# Antibody Fv variants against a Lysobacter G-type lysozyme inhibitor

Target, the G-type lysozyme inhibitor from Lysobacter: MPRFLRWLALGLALAGAAATAEDRKTVQAVQFAKGASASSVSGRVHGYDTASYTLGAKAGQTMEVRLTGSANAYFNVIAPGQDFAMEDAIERTEWSGELPADGSYRIEVFQPRAQARRGETAQYTIHFRID

Starting Fv, numbered sequentially along each chain: VH: EVQLVESGGGLVQPGGSLRLSCAASGFTLSDYEMHWVRQAPGKGLEWVASIEASADVTSYADSVKGRFTISADTSKNTAYLQMNSLRAEDTAVYYCAREALPTPSIPNADYFDYWGQGTLVTVSS VL: DIQMTQSPSSLSASVGDRVTITCRASQSTNSLLAWYQQKPGKAPKLLIYSFTKLHSGVPSRFSGSRSGTDFTLTISSLQPEDFATYYCQQLKGTIFTFGQGTKVEIK

Here is the predicted structure of the unmutated complex.
Amino acid sequence: MPRFLRWLALGLALAGAAATAEDRKTVQAVQFAKGASASSVSGRVHGYDTASYTLGAKAGQTMEVRLTGSANAYFNVIAPGQDFAMEDAIERTEWSGELPADGSYRIEVFQPRAQARRGETAQYTIHFRID
Amino acid sequence: EVQLVESGGGLVQPGGSLRLSCAASGFTLSDYEMHWVRQAPGKGLEWVASIEASADVTSYADSVKGRFTISADTSKNTAYLQMNSLRAEDTAVYYCAREALPTPSIPNADYFDYWGQGTLVTVSS
Amino acid sequence: DIQMTQSPSSLSASVGDRVTITCRASQSTNSLLAWYQQKPGKAPKLLIYSFTKLHSGVPSRFSGSRSGTDFTLTISSLQPEDFATYYCQQLKGTIFTFGQGTKVEIK
């Protein structure tokens, strides 16, 4: 599937204009390079910020998600049309599962509440694979 | 043995003030996040406030913001709740509770593993 | 704010009965859910954390389960010491929220 092999860095570097008193929530579409089934993105979350990654997928595919680079970064996997994480994909540092639906999956990276309230920053690399 | 002992409750008129104490033993208070949870007569539990004493980080329920102040004295292993501008709806048993520590598999320990026996606050006109 | 609605508000049961208590969140949260037991005149005590995990010293007749935003506490064979009020609890943001409670009474 060679189509759409470009990164969509939604407001990546310039979303700083939206840096207000409220928590920052970023969203970034992940696209695989032509011929690839995997991709990696480096990122960071400060305080209660979240960083979301969206991936299009089809029911029956297997998705793998893994965080490296921080002991304090975790993720949730949210299926298309849902606003809560899949049961086995809450607060994970790695996850693999067969996808239940077609559509856009959201992988939401965050740091635990204790680190968030202290104003800490987690720097990580997140790794995606869809087969 | 982990123990939490609340004190300082009593009868107060509306608009008055009270300071509650929670004396901790069997653990170092500054290693934990401490909470106040209240229960009005015949009613359910309502979370009030939290403090992480080591970082001096606090949170409050909207119903008490601006009126209540949670604090800790780590040298006395004791948490406090200063309650100002008290209202009839603040009448409750006030419990001190300890939040469990996280583990690698449970990075958010969002529950209270030990509770005190409570102290009654009555706000009566 | 999240609301936690328990059902039933009260129930009557006999020793040996299977008892099921349900807790429903008004909106989703990715926080873990806990269950507490409170006997009259006593402080609450933790029964279950992380949806399904038994706190130390809690008998194996207690169990928890989850389906989406619906959570269930089950007592497989009710014992005399289990007559109490049960509360669920979650966190959203920095706010801890309890259910309104379910009183389990002896029939």
């Amino acid at each position: 599937m060679p189509r759409f092999l470009r990164w969509l860095a939604l407001g990546l570097a310039l979303a700083g204009a939206a840096a207000t008193a409220e928590d920052r929530k970023t969203v970034q579409a992940v696209q695989f390079a032509k011929g690839a089934s995997a991709s990696s993105v480096s990122g960071r979350v400060h305080g209660y910020d979240t960083a979301s990654y969206t991936l299009g997928a089809k029911a029956g595919q297997t998705m793998e998600v893994r965080l490296t680079g921080s002991a304090n970064a975790y993720f949730n996997v949210i299926a298309p049309g849902q606003d809560f994480a899949m049961e086995d994909a809450i607060e994970r540092t790695e996850w693999s599962g067969e996808l239940p639906a077609d559509g856009s999956y959201r992988i939401e990276v965050f740091q635990p509440r204790a680190q968030a309230r202290r104003g800490e920053t987690a720097q990580y690399t997140i790794h995606f694979r869809i087969d | 043995e982990v123990q939490l002992v609340e004190s300082g409750g009593g009868l107060v008129q509306p608009g008055g003030s009270l300071r509650l104490s929670c004396a901790a033993s069997g653990f170092t208070l500054s290693d934990y996040e401490m909470h106040w949870v209240r229960q009005a007569p015949g009613k359910g539990l309502e979370w009030v406030a939290s403090i992480e004493a080591s970082a001096d980080v606090t949170s409050y329920a909207d119903s008490v913001k601006g009126r209540f102040t949670i604090s800790a004295d780590t040298s006395k292993n004791t948490a406090y709740l200063q309650m100002n501008s008290l209202r009839a709806e603040d009448t409750a048993v006030y419990y001190c509770a300890r939040e469990a520590l996280p583990t690698p598999s449970i990075p958010n320990a969002d529950y209270f593993d030990y509770w005190g026996q409570g102290t009654l606050v009555t706000v009566s006109s | 704010d999240i609301q936690m609605t328990q059902s039933p508000s009260s129930l009557s049961a006999s020793v040996g009965d299977r008892v099921t208590i349900t807790c429903r969140a008004s909106q989703s949260t990715n926080s873990l859910l806990a269950w507490y037991q409170q006997k009259p005149g006593k402080a609450p005590k933790l029964l279950i954390y992380s949806f399904t995990k038994l706190h130390s010293g809690v008998p194996s007749r207690f169990s928890g389960s989850r389906s989406g935003t619906d959570f269930t506490l089950t007592i497989s064979s009710l014992q005399p010491e289990d007559f109490a009020t049960y509360y669920c609890q979650q966190l959203k943001g920095t706010i801890f929220t309890f259910g309104q409670g379910t009183k389990v009474e002896i029939k």

All structures and binding outcomes here were computed predictions, with no experimental measurements behind them.

## Round 1: VH Glu52Gln + VL Phe96Leu

The predicted change in binding for VH Glu52Gln + VL Phe96Leu was a large decrease from the starting design. VH Glu52 (CDR-H2) had formed salt bridges with target Arg117 and Arg118, whereas VL Phe96 (CDR-L3) only grazed target Arg113. The variant could not be placed reliably on the target. Losing the negative charge was a plausible but untested cause.

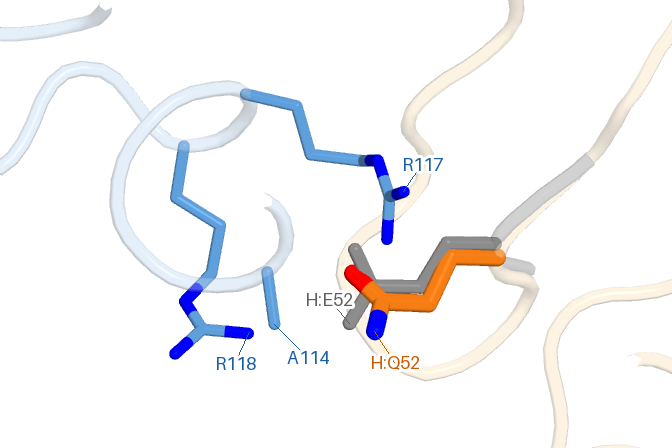
VH Glu52Gln near target Arg117 and Arg118, with the old side chain gray, the new one orange and target residues blue. The close-ups each come from a single predicted structure, whose polar contacts are dashed; the description keeps to bonds found in a majority of the models.

## Round 2: VL Leu32Lys + VL Gly93Lys

With VL Leu32Lys + VL Gly93Lys in place, the binder was predicted to outbind the starting design. Neither original residue had made much contact. VL Lys32 (CDR-L1) formed a salt bridge with target Glu91, while VL Lys93 (CDR-L3) paired with target Asp23 and lay against Tyr48. Long, positive side chains apparently suited these acidic sites, and both were kept.

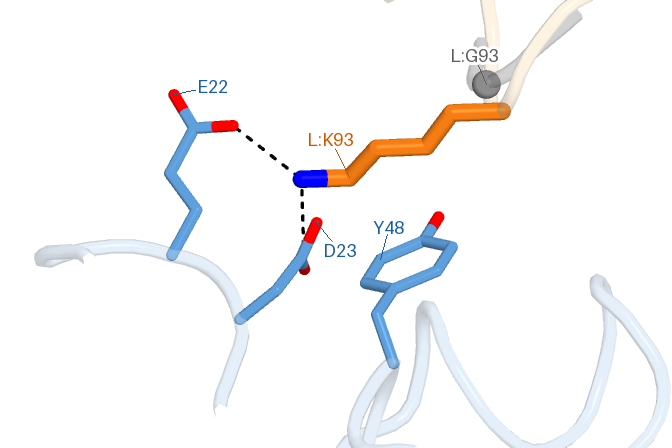
VL Gly93Lys near target Asp23 and Tyr48.

## Round 3: VH Ala100Gly + VL Phe51Ile + VL Leu91Ala

For the binder carrying VH Ala100Gly + VL Phe51Ile + VL Leu91Ala, predicted association was favored over the best design so far. VH position 100 made no stable contact either way, VL Ile51 (CDR-L2) largely withdrew from target Ile90, and VL Ala91 (CDR-L3) still touched target Arg113. That arginine gained packing from VH Asn108 and a hydrogen bond from the VL Lys93 backbone. Smaller side chains may have let the loops settle closer. All three were carried forward.

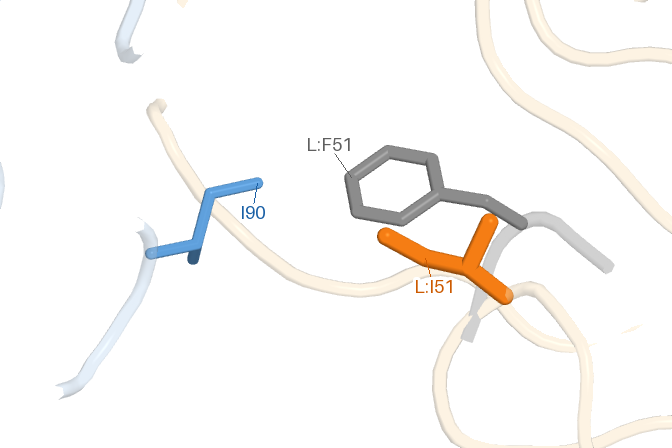
VL Phe51Ile near target Ile90.

## Round 4: VL Lys92Phe

The computed verdict on VL Lys92Phe was a gain in binding, and the mutation was kept. VL Lys92 (CDR-L3) had brushed target Arg113, but the phenylalanine made no lasting contact. Elsewhere, VH Glu52 packed against target Arg117 and VL Ser31 against target Phe84. The benefit was presumably indirect, perhaps from removing a positive charge near an arginine.

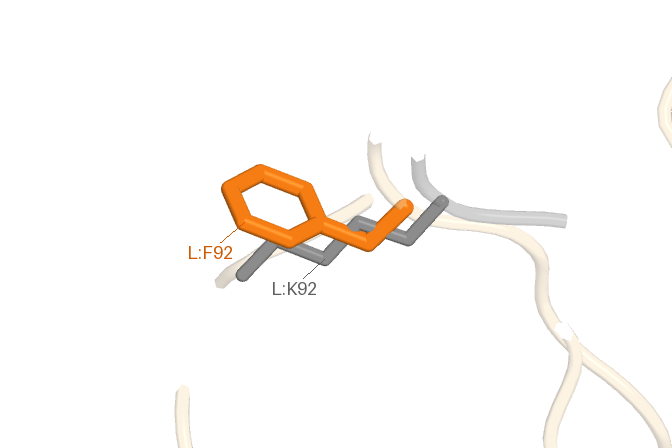
VL Lys92Phe, with no target residue close enough to be drawn.

## Round 5: VH Pro107Gln + VL Lys93Arg

Predicted binding fell sharply with VH Pro107Gln + VL Lys93Arg. VH Pro107 (CDR-H3) had rested on target Tyr74, Glu91 and Pro112. Glutamine retained only Tyr74, and neighboring VH Asn108 lost its hydrogen bond to target Glu91. VL Arg93 reproduced the lysine's contacts, which made the loss of the rigid proline the likelier cause.

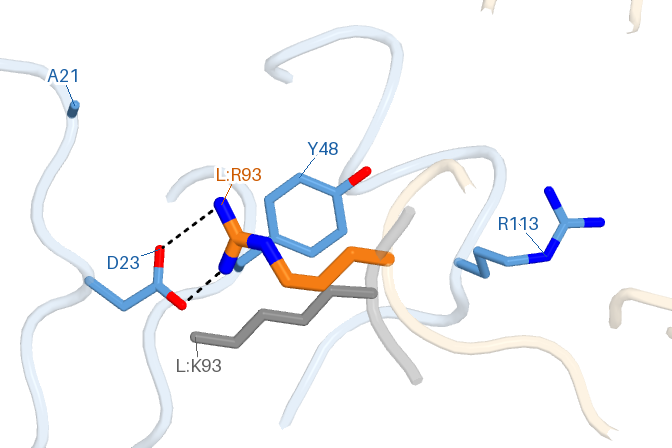
VL Lys93Arg near target Asp23, Tyr48 and Arg113.

## Round 6: VL Lys93Gly

With VL Lys93Gly in place, the modelled binder fell far short of the best design so far. Glycine gave up the salt bridge to target Asp23 and only skimmed Tyr48. This reversion isolated the lysine's value, which probably came from both its charged tip and its long aliphatic stem.

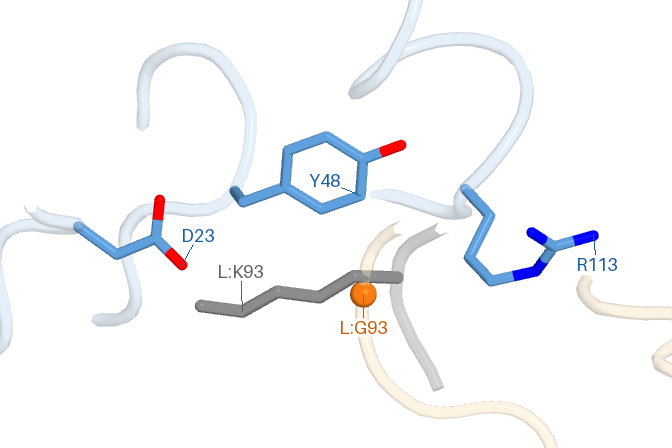
VL Lys93Gly near target Asp23, Tyr48 and Arg113.

## Round 7: VH Pro107Leu + VL Lys32Arg

For VH Pro107Leu + VL Lys32Arg, predicted association was strongly disfavored. Like glutamine, VH Leu107 reached only target Tyr74, suggesting that hydrophobicity could not replace proline's shape. VL Arg32 kept the salt bridge to target Glu91 but lost packing on Ile90 and Glu91. The binder shifted, and VL Ser31 lost its hydrogen bond to the target Ala85 backbone.

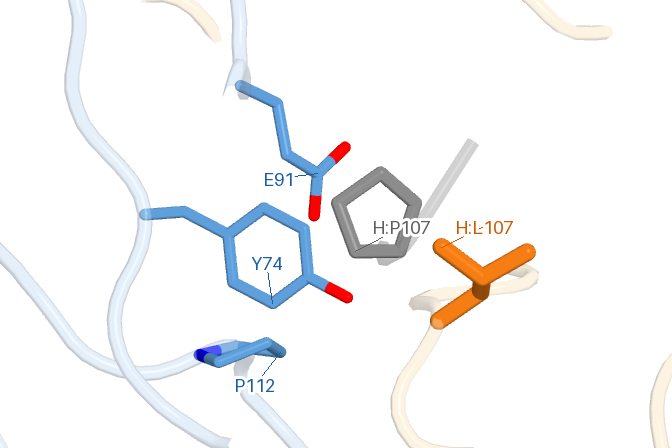
VH Pro107Leu near target Tyr74, Glu91 and Pro112.

## Round 8: VH Glu52Val + VH Asn108Met + VL Ser31Leu

VH Glu52Val + VH Asn108Met + VL Ser31Leu gave a large computed loss in binding. VH Val52 still touched target Arg117 but could form no salt bridges. VH Met108 (CDR-H3) traded hydrogen bonds with target Glu91 and the Arg113 backbone for wider packing on Tyr74, Glu91 and Phe110. VL Leu31 (CDR-L1) left the serine's site on target Phe84, Ala85 and Ile90, and the binder moved. Added hydrophobic contact apparently did not repay the lost polar interactions.

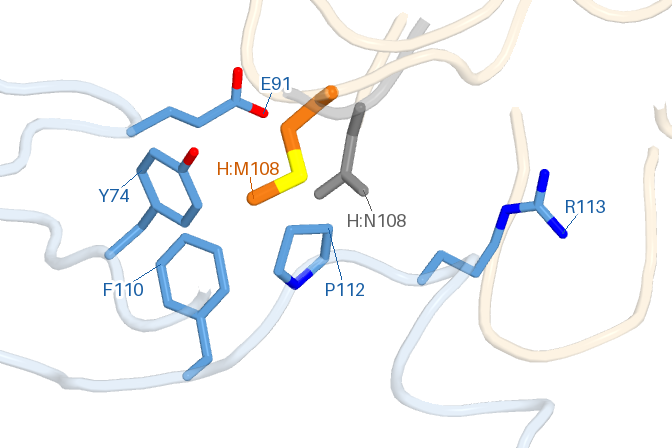
VH Asn108Met among target Tyr74, Glu91, Phe110, Pro112 and Arg113.

## Round 9: VH Pro104Tyr + VL Asn30Ser + VL Ser31Pro

The predicted change for VH Pro104Tyr + VL Asn30Ser + VL Ser31Pro was a large decrease in binding. VH position 104 and VL position 30 lost marginal contacts with target Tyr74 and Phe84, respectively. VL Pro31, which cannot donate a hydrogen bond, lost the link to the target Ala85 backbone and retained only Ile90. VH Pro107 also left target Tyr74 and Pro112, so disruption of either loop could have been responsible.

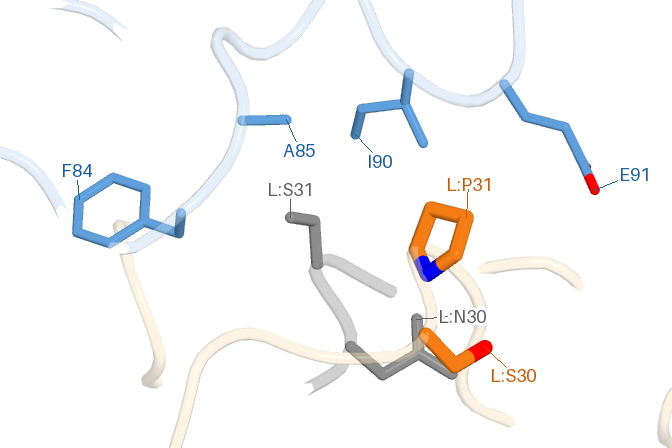
VL Ser31Pro + VL Asn30Ser near target Phe84, Ala85 and Ile90.

## Round 10: VH Glu33Gln + VH Asn108Leu + VL Thr29Glu

With VH Glu33Gln + VH Asn108Leu + VL Thr29Glu, the binder was expected to bind far less well than the best design so far. VH Glu33 (CDR-H1) had bridged target Arg113 and Arg117, whereas glutamine only hydrogen-bonded and packed with Arg117. VH Leu108, like methionine, exchanged hydrogen bonds for packing, and VL position 29 remained peripheral. VH Asp110 also lost its salt bridge to target Arg113, leaving that charge less well compensated.

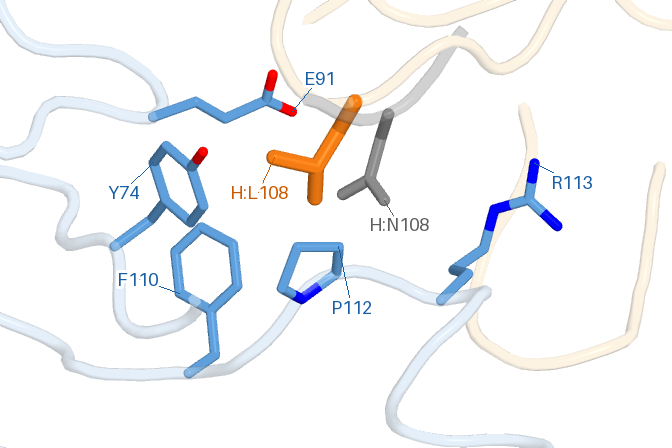
VH Asn108Leu among target Tyr74, Glu91, Phe110, Pro112 and Arg113.

## Round 11: VH Asp110Tyr + VL Ser31Asp

For the binder carrying VH Asp110Tyr + VL Ser31Asp, modelled association was much weaker. VH Tyr110 (CDR-H3) removed a negative charge close to target Glu91, but replaced the salt bridge to Arg113 with packing alone. VL Asp31 lost the serine's contacts, possibly because a carboxylate suited neither the nonpolar side chains nor the backbone there. Any relief of repulsion seemed insufficient to offset these losses.

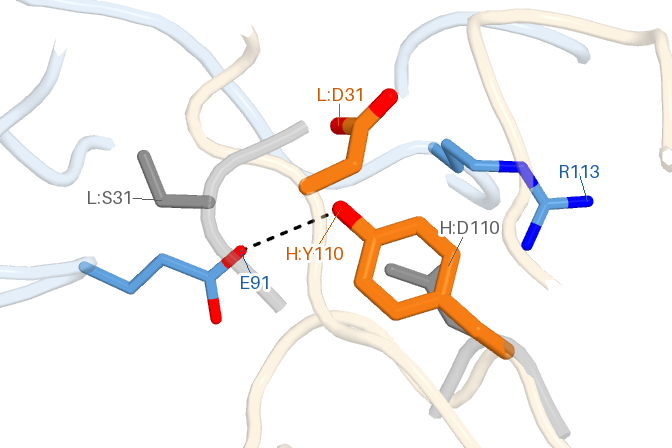
VL Ser31Asp + VH Asp110Tyr near target Glu91 and Arg113, with the old binder laid onto the new pose.

## Round 12: VL Ser28Arg + VL Ser31Thr

The computed verdict on VL Ser28Arg + VL Ser31Thr was a loss in binding. VL Ser28 (CDR-L1) had hydrogen-bonded to the target Asp83 backbone and packed on Asp83 and Phe84. Arginine made only glancing contact, with no salt bridge. VL Thr31 retained only target Phe84. New hydrogen bonds from VL Thr29 to target Ala85 and Glu108 may have cushioned the loss.

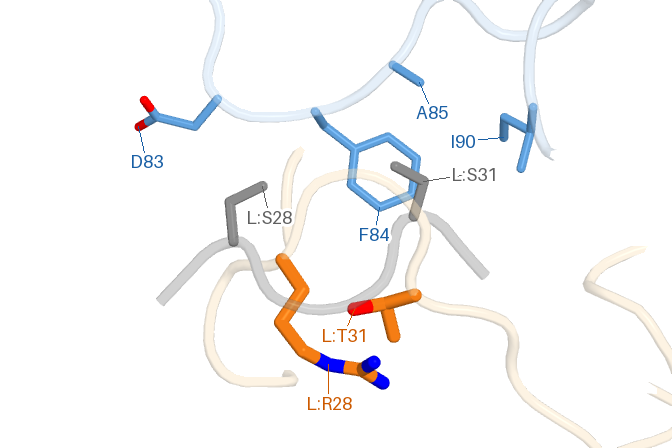
VL Ser31Thr + VL Ser28Arg near target Asp83, Phe84, Ala85 and Ile90.

## Round 13: VL Lys32Tyr + VL Lys93Gly

Predicted binding decreased steeply with VL Lys32Tyr + VL Lys93Gly. VL Tyr32 preserved packing on target Ile90 and Glu91 without the salt bridge, while VL Gly93 lost target Asp23 and Tyr48. Because the glycine alone had been very costly, the tyrosine's share remained uncertain.

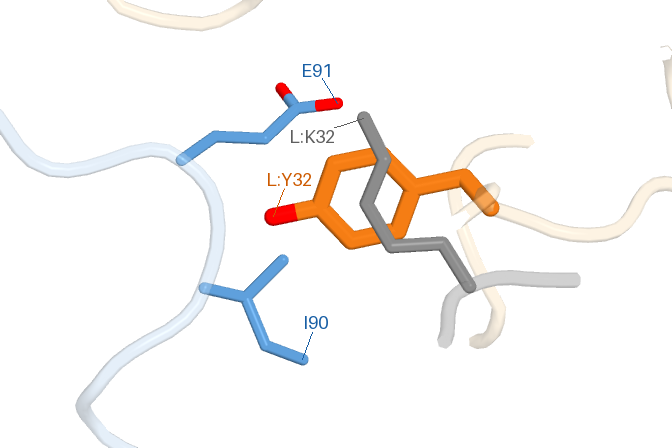
VL Lys32Tyr near target Ile90 and Glu91.

## Round 14: VH Ser105Asp + VL Lys32Leu + VL Ala91Thr

With VH Ser105Asp + VL Lys32Leu + VL Ala91Thr, the binder was predicted to underperform the best design so far. VH position 105 stayed clear of the target, and VL Thr91 packed more closely on target Arg113. VL Leu32 lost target Ile90 and the Glu91 salt bridge. As with arginine and tyrosine at position 32, VL Ser31 lost its hold on target Phe84 and Ala85, suggesting that the lysine also helped position CDR-L1.

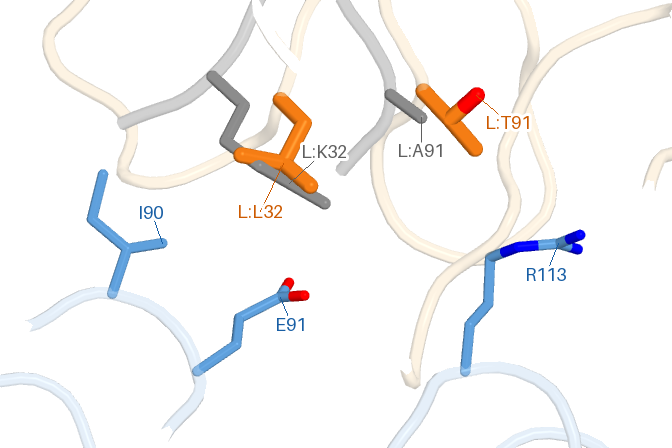
VL Lys32Leu + VL Ala91Thr near target Ile90, Glu91 and Arg113.

## Final design and target preferences

The best design was that of round 4, combining VH Ala100Gly with VL Leu32Lys + Phe51Ile + Leu91Ala + Lys92Phe + Gly93Lys. It had a confidently modelled interface and was predicted to bind far better than the starting Fv.

Final sequence: VH: EVQLVESGGGLVQPGGSLRLSCAASGFTLSDYEMHWVRQAPGKGLEWVASIEASADVTSYADSVKGRFTISADTSKNTAYLQMNSLRAEDTAVYYCAREGLPTPSIPNADYFDYWGQGTLVTVSS VL: DIQMTQSPSSLSASVGDRVTITCRASQSTNSKLAWYQQKPGKAPKLLIYSITKLHSGVPSRFSGSRSGTDFTLTISSLQPEDFATYYCQQAFKTIFTFGQGTKVEIK

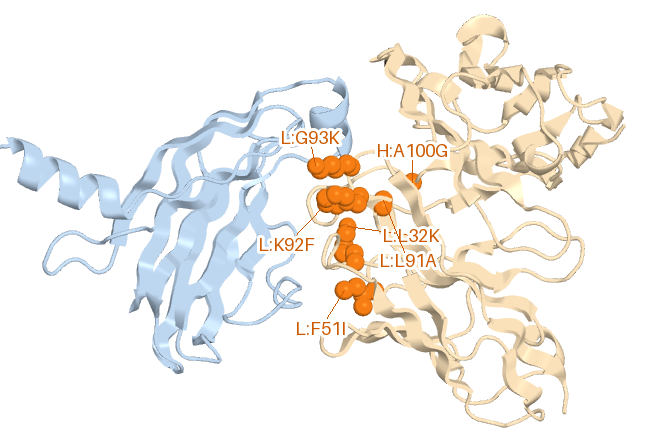
The whole final complex, with the target pale blue, the binder pale orange and side chains differing from the start as orange spheres.

The predictions favored matching each charged region of the target. Its helical Arg113, Arg117 and Arg118 were met by acidic VH Glu33, Glu52, Glu99 and Asp110. Target Asp23 and Glu91 were met by VL Lys93 and Lys32, which also packed on target Tyr48 and Ile90, respectively.

Elsewhere, the models favored compact side chains: rigid VH Pro107 on target Tyr74 and Pro112, hydrogen-bonding VH Asn108 at target Glu91 and Arg113, and small, polar VL Ser28 and Ser31 along the target Asp83–Ala85 loop. VL framework residues Arg66, Thr69 and Phe71 also packed on target Phe84.

The predictions argued against neutralizing the paired charges, replacing VH Pro107, making VH Asn108 hydrophobic or enlarging those serines. Only VL Lys92Phe and VL Lys93Gly were tested alone, so the other preferences were inferred from contacts and combined mutations.